An exposed isoleucine, on a strand among small side chains and close to two arginines, marked the site studied on the eukaryotic small ribosomal subunit protein uS9c. All structures and effects on binding reported here were computed, not measured.

Target sequence: MLSTIGRRKNAVASVTIYEGDGTILINQLDIQNYMQYNPFCINIIKKPLSILNLEGKYQINIQVSGGGLVGQAEASMLAIARALENLNPSYRSLLKVKGYLTQNAREKERRKYGLKKARKAPQYSKR

Starting minibinder, 76 residues: SIEEEVATLIVEASFALAQAEQMGLTEEIKRLKKEFEDLFDTAEDAGGEEEASRKVKADLEKLIAEVRATIEKKAQ

Predicted starting complex, target first:
Amino acid sequence: MLSTIGRRKNAVASVTIYEGDGTILINQLDIQNYMQYNPFCINIIKKPLSILNLEGKYQINIQVSGGGLVGQAEASMLAIARALENLNPSYRSLLKVKGYLTQNAREKERRKYGLKKARKAPQYSKR
Amino acid sequence: SIEEEVATLIVEASFALAQAEQMGLTEEIKRLKKEFEDLFDTAEDAGGEEEASRKVKADLEKLIAEVRATIEKKAQ
């Protein structure tokens, strides 16, 4: 059992993953019901499982809040990818190459070597 | 686990902030929304590290309480 979080725009997701039969629940509803039978959103959520050929192997419980259904699906996908990396670190390279582990809205915060200067007011921006 | 507790509080905080925005409290919670963004980043960086996660948990609980107090004040 492993829990992770993900965020996309205004949507926030919490994912808990177990060994199981491939059932995916979102806010205690089946994924098809929650996503209003929208295959675009459902496929987004399943992308990390599909690329690693893990569909049907885990039960995934997702809690989401905020944003729209697409944002929630993307936040869920990011949280799932992080959970899969934590379960088996060998998945990291493929997940990272496909962009399933990256939050693009936070590019400046990944530059830790200049962290204290990267957050300074504009009049000091000597990075 | 502490990871599960933090993950639950992250969603709970998001719900509380969304509720406040639906009530028209956008300006009143603007600081709290920024704090939530920072706490999300901190929770992400903590991973499963016990001490950092407990700190994030405490900060999230405080944030949620502040958001709910703001909602309650408006309701009166």
């Amino acid at each position: 059992m492993l829990s992770t979080i993900g965020r996309r725009k205004n949507a926030v997701a919490s994912v808990t993953i177990y060994e199981g039969d491939g059932t995916i629940l979102i806010n205690q509803l089946d994924i098809q019901n929650y996503m209003q039978y929208n295959p675009f959103c459902i496929n987004i959520i399943k992308k990390p499982l599909s690329i690693l050929n893990l569909e049907g192997k885990y039960q995934i419980n997702i809690q989401v809040s905020g944003g729209g259904l697409v944002g929630q699906a993307e936040a869920s996908m990011l949280a799932i990818a992080r959970a899969l990396e934590n379960l088996n670190p060998s998945y990291r390279s493929l997940l990272k190459v496909k962009g399933y582990l990256t939050q693009n809205a936070r590019e400046k915060e990944r530059r830790k070597y200049g962290l204290k200067k990267a957050r300074k007011a504009p009049q000091y921006s000597k990075r | 686990s502490i990871e599960e507790e933090v993950a639950t509080l992250i969603v709970e905080a998001s719900f509380a902030l969304a509720q406040a925005e639906q009530m028209g409290l956008t300006e009143e919670i603007k600081r709290l929304k920024k704090e939530f963004e920072d706490l999300f980043d901190t929770a992400e960086d903590a991973g499963g590290e016990e001490e950092a996660s407990r700190k994030v948990k405490a900060d999230l609980e405080k944030l949620i309480a502040e958001v709910r107090a703001t909602i309650e004040k408006k309701a009166q």

In the starting model, binder helix 1 laid I10, V11, S14 and F15 across target strand residues I5, V12, S14, Q63 and S65. Helix 2 set F36 and F40 on the same sheet, while its D41 and E44 formed salt bridges with target R7 and R82, respectively. Each design was made from and compared with the best one so far, called the reference.

The first design carried G47W, at a binder loop glycine with no steady target contact. It was strongly favored by the calculation and became the reference. The tryptophan lay against target S3, T4 and I5 and hydrogen-bonded to the S3 backbone, while a few packing contacts elsewhere were rearranged. The gain probably came from covering a stretch of strand that glycine could not reach.

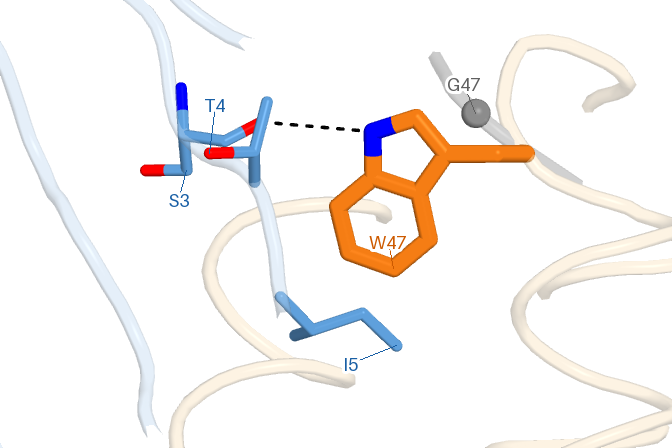
G47W beside target S3, T4 and I5, with the old residue in gray, the new one in orange and target residues in blue. Dashes in these pictures mark polar contacts in a single prediction; the description keeps to bonds found in a majority of the models.

W47E put a carboxylate in place of the indole resting on target S3, T4 and I5. Predicted affinity was far lower. The model found no reliable placement for the binder, plausibly because glutamate offered neither the broad ring nor its hydrogen-bond donor.

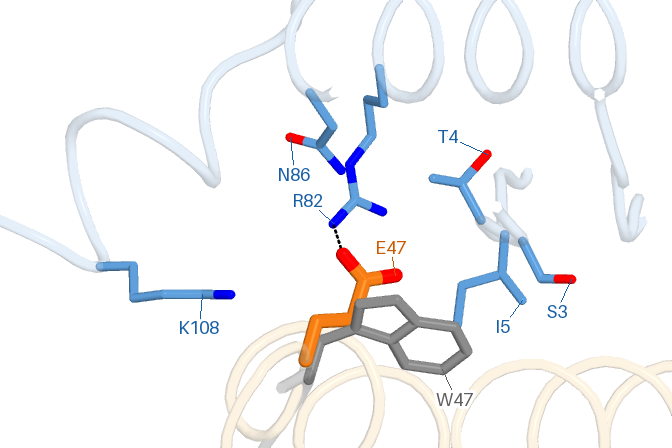
W47E with target S3, T4, I5, R82, N86 and K108.

On helix 1, I10A shortened a side chain that had pressed against target I5 and V12. The substitution was computed to be highly unfavorable. Alanine only grazed V12, and the binder shifted, gaining contacts through its V11 and S14. These apparently could not replace the close fit between branched hydrophobic side chains.

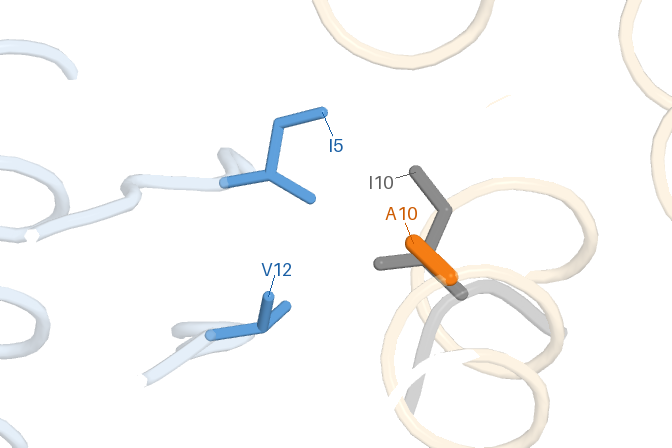
I10A beside target I5 and V12.

A43S+E44R changed neighbors on helix 2, where A43 had brushed target I5 and E44 had leaned on I5 while pairing with target R82. By the model, this design was much less likely to bind. S43 kept the faint contact, and R44 lay against R82, bringing like charges together. Replacing a salt bridge with repulsion was the likelier cause, although the serine's effect was not separated.

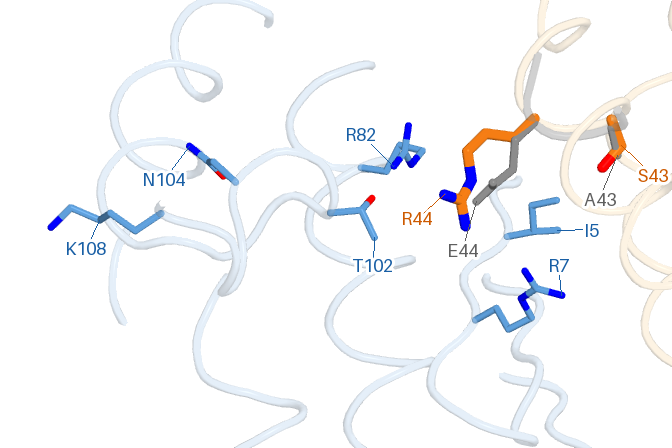
A43S+E44R with surrounding target residues, including I5, R7 and R82.

E4D removed a methylene from a helix 1 glutamate that touched target M1 in the reference. Predicted affinity was lower, and the substitution was dropped. The aspartate hydrogen-bonded to target S3 instead of reaching M1. That exchange did not clearly explain the result, though holding a charge close to the target surface may have carried a cost.

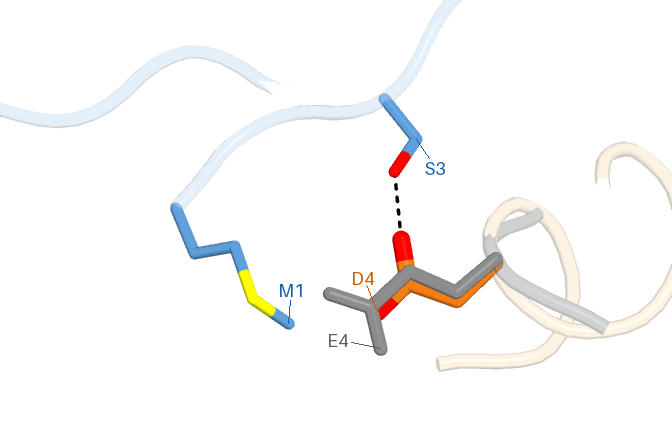
E4D near target M1 and S3.

F40R+E44R replaced both the phenylalanine covering target I5, G6, R7 and V12 and the glutamate paired with target R82. The calculation strongly disfavored the pair and gave no dependable binding geometry. Lost aromatic packing and added positive charge near the target's arginines could each have contributed.

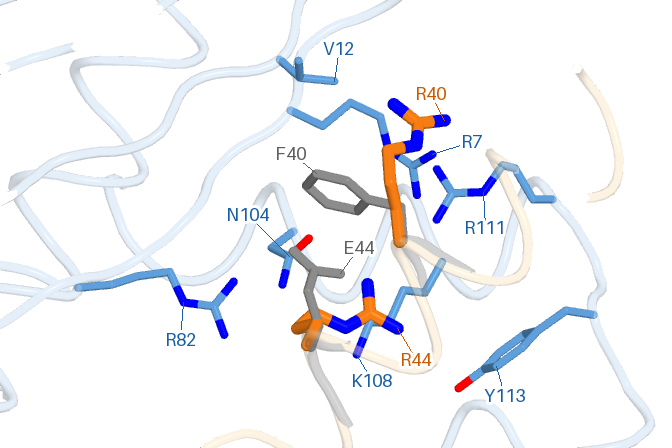
F40R+E44R laid onto the reference pose, with target residues including R7, V12 and R82.

S14Y introduced a large aromatic side chain where the binder's serine had hydrogen-bonded to target S65. Predicted affinity was much lower, and the binder could not be positioned with confidence. Tyrosine also has a hydroxyl but holds it much farther from the backbone, so it probably could not make the same bond in the space available.

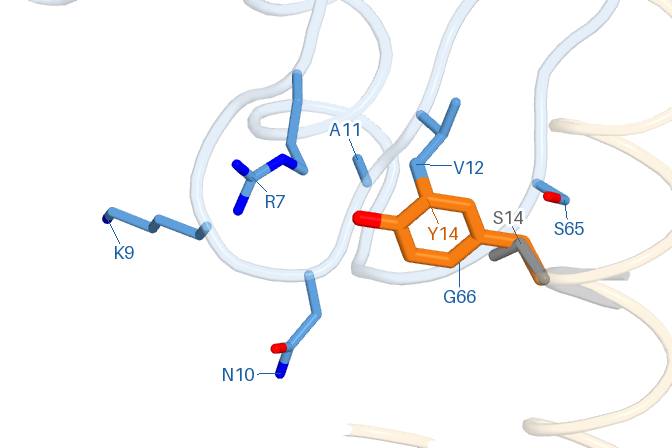
Binder substitution S14Y among target residues including V12, S65 and G66.

A7V enlarged a helix 1 alanine that sat in light contact with target I5 and S14. It was computed to be very unfavorable, with no well-defined complex. The alanine may have occupied a gap too narrow for a branched side chain, and valine is also less suited to a helix.

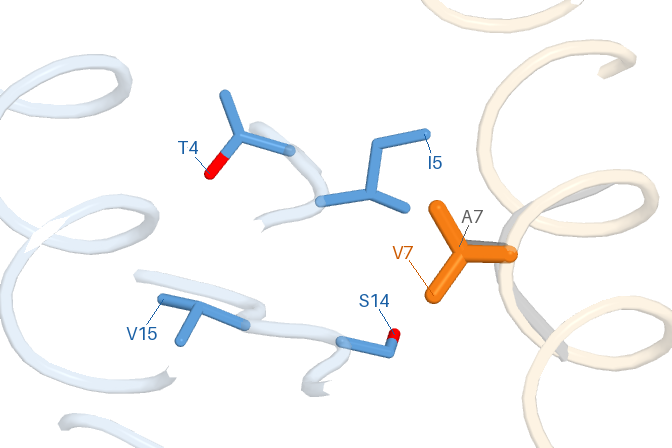
A7V superimposed on the reference pose, with target T4, I5, S14 and V15.

F15Q exchanged an aromatic ring for a polar amide at a binder position that had a backbone hydrogen bond with target S65. This design was favored by the calculation, and the reference became G47W+F15Q. The backbone bond persisted as the pose shifted, bringing binder V11 against target S14 and binder D41 against target K108. Glutamine added no contact of its own, so the benefit may have come from the reseating, or from removing a ring that had no steady packing partner on the target in the previous reference.

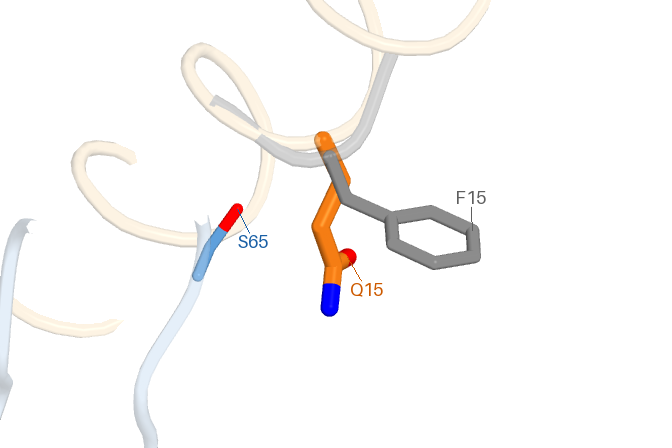
F15Q beside target S65.

E4G+A18V altered both ends of the helix 1 contact face, where E4 now rested on target S3 and A18 had no steady partner. Predicted affinity was higher, and both substitutions were carried forward. G4 only skimmed S3, V18 lightly touched target S65 and G66, and the binder moved so that its D41 and D45 lost their contacts with target K108. These contacts did not account for the gain, and neither substitution was tested alone.

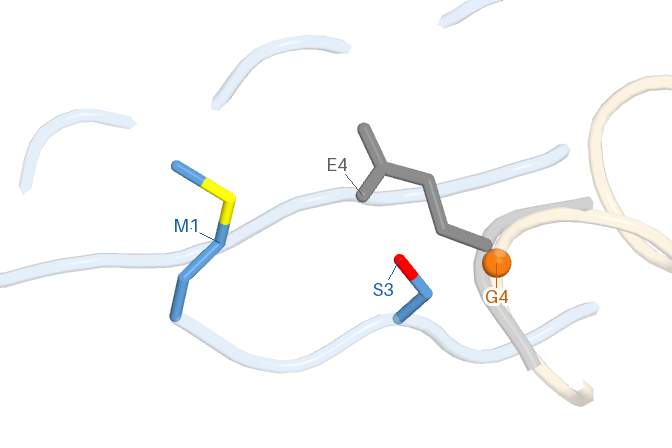
E4G near target M1 and S3.

Q15S placed a shorter polar residue at the position that shared a backbone hydrogen bond with target S65. Predicted affinity was essentially unchanged, so the reference kept Q15. In a shifted pose, serine retained the backbone bond and added a side-chain bond to S65. The new bond may have done little more than replace one to water.

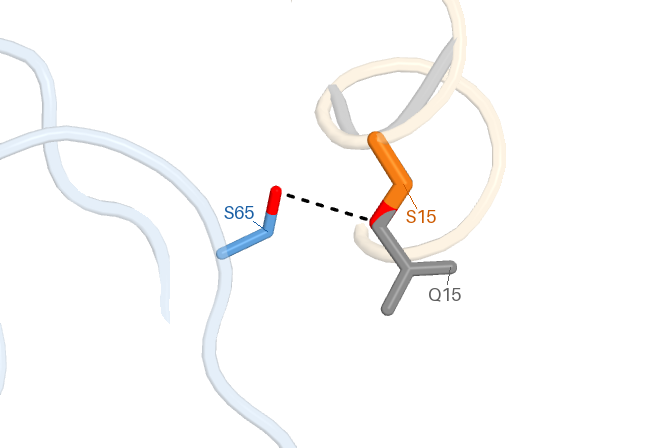
Q15S beside target S65, with the reference binder laid onto the new pose.

F40M+A43W removed the ring spanning target I5, G6, R7 and V12 and put a larger one a helical turn away, where alanine had just reached I5. The model rated this design far less likely to bind and did not settle on a credible pose. Crowding by tryptophan, poorer coverage by methionine or both could have been responsible.

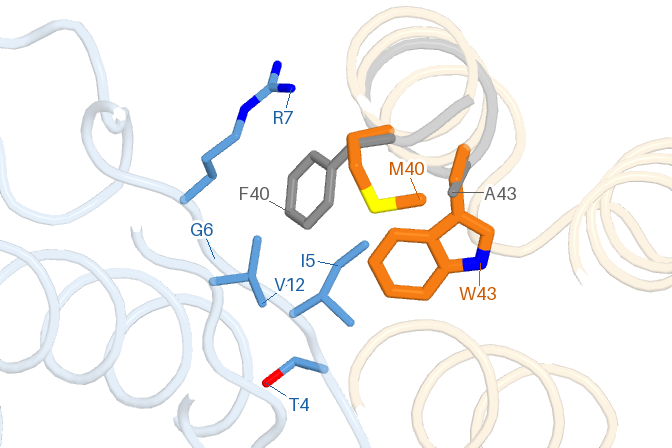
F40M+A43W laid onto the reference pose, with target T4, I5, G6, R7 and V12.

F40M was then made alone, replacing the same ring over target I5, G6, R7 and V12. It was strongly disfavored by the calculation. Methionine held on to R7 and V12 but lost I5 and G6, and in the shifted pose binder E44 gained a salt bridge with target R7. Hydrophobic character thus seemed insufficient: a flat ring probably fitted over the target's glycine in a way that a flexible chain could not. Because F40M was so costly by itself, the effect of A43W remained unresolved.

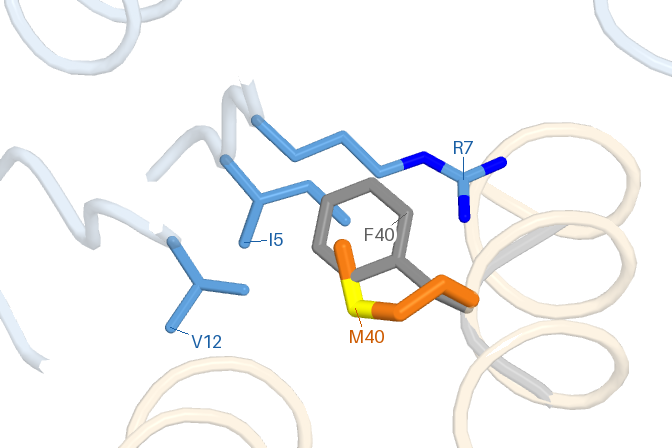
F40M with target I5, R7 and V12, the reference binder overlaid on the new pose.

S14T+F40D added a methyl group to the binder serine bonded to target S65 and put an acid in place of the ring on target I5, G6, R7 and V12. Predicted affinity was far lower, and no trustworthy complex emerged. Even with R7 nearby, a short charged side chain was probably a poor match for this patch. That fitted the other results at position 40, but left open whether threonine was tolerated at position 14.

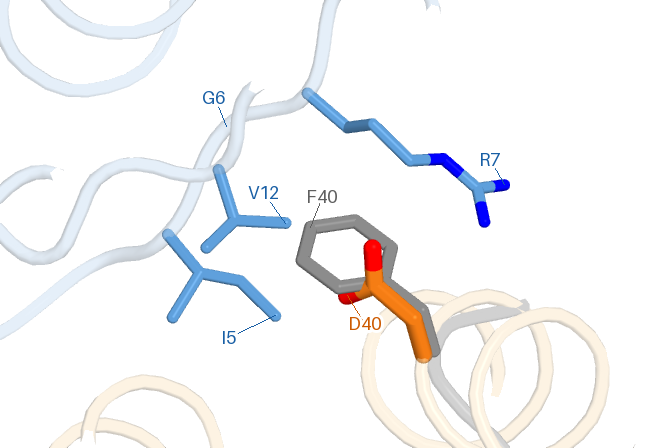
F40D laid onto the reference pose, with target I5, G6, R7 and V12.

F40R+E44V changed the phenylalanine over target G6 and its neighbors, along with the glutamate that contacted target I5 and R82. The combination was computed to be highly unfavorable, and the binder's placement was uncertain. Using a neutral residue at position 44 did not rescue a design containing R40, although valine also gave up the salt bridge, so the loss could not be assigned to either substitution.

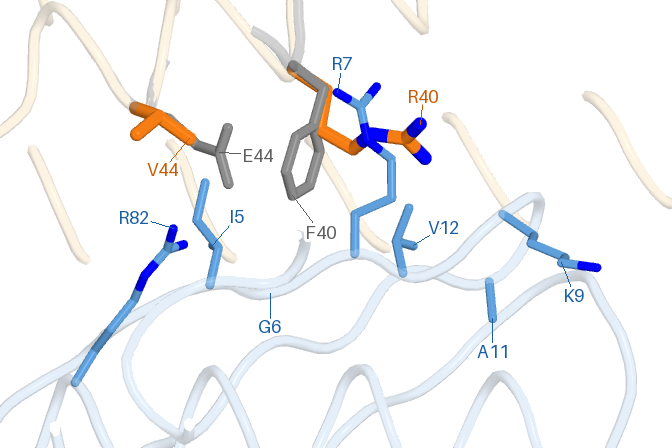
F40R+E44V superimposed on the reference pose, with target residues including I5, G6, R7, V12 and R82.

A7I+W47L enlarged the alanine lying just within reach of target T4, I5 and S14, and replaced the tryptophan on target S3, T4 and I5. By the model, the design was much less likely to bind, and it had no convincing pose. Isoleucine may have crowded the gap as proposed for valine, while leucine could not supply the indole's hydrogen bond or flat surface. Both explanations agreed with the earlier single substitutions, but neither was isolated here.

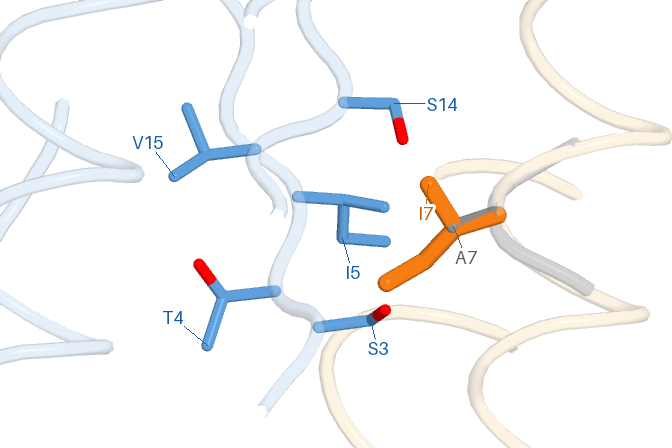
A7I laid onto the reference pose, with target S3, T4, I5, S14 and V15.

The best design of the series was G47W+F15Q+E4G+A18V, with a confidently modelled interface and a predicted affinity far higher than that of the start.

Its sequence: SIEGEVATLIVEASQALVQAEQMGLTEEIKRLKKEFEDLFDTAEDAWGEEEASRKVKADLEKLIAEVRATIEKKAQ

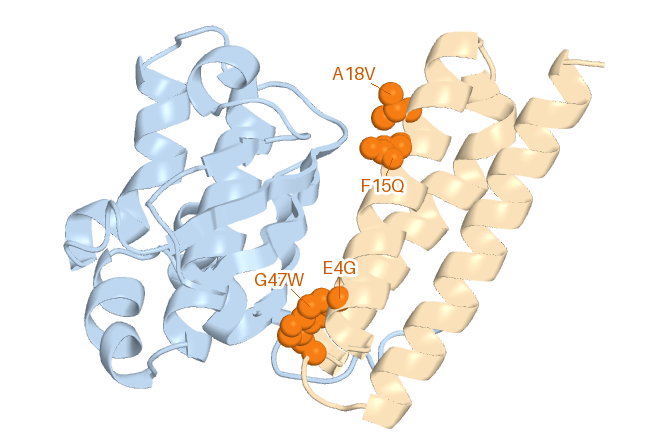
The whole final complex, with the target in pale blue, the binder in pale orange and the side chains that differ from the start as orange spheres.

Overall, the predictions favored a binder that surrounded target I5 with well-fitted nonpolar side chains. These were a tryptophan at position 47 lying along target S3 to I5 and bonding to the backbone, a phenylalanine at 40 covering I5 to R7 and V12, and an isoleucine at 10 bridging I5 and V12. Binder V11 and F36 added packing, and the acids at 41 and 44 paired with target R7 and R82, although of these only position 44 was varied, and never alone. Along helix 1, the calculation preferred small residues at 7 and 14, alanine and serine respectively, and accepted glutamine or serine at 15, where the backbone bonded to target S65. Glycine at 4 and valine at 18 were favored as a pair. The predictions argued against adding bulk at 7 or 14, trimming position 10, giving up the aromatic ring at 40 or 47, and, less certainly, placing positive charge opposite the target's arginines.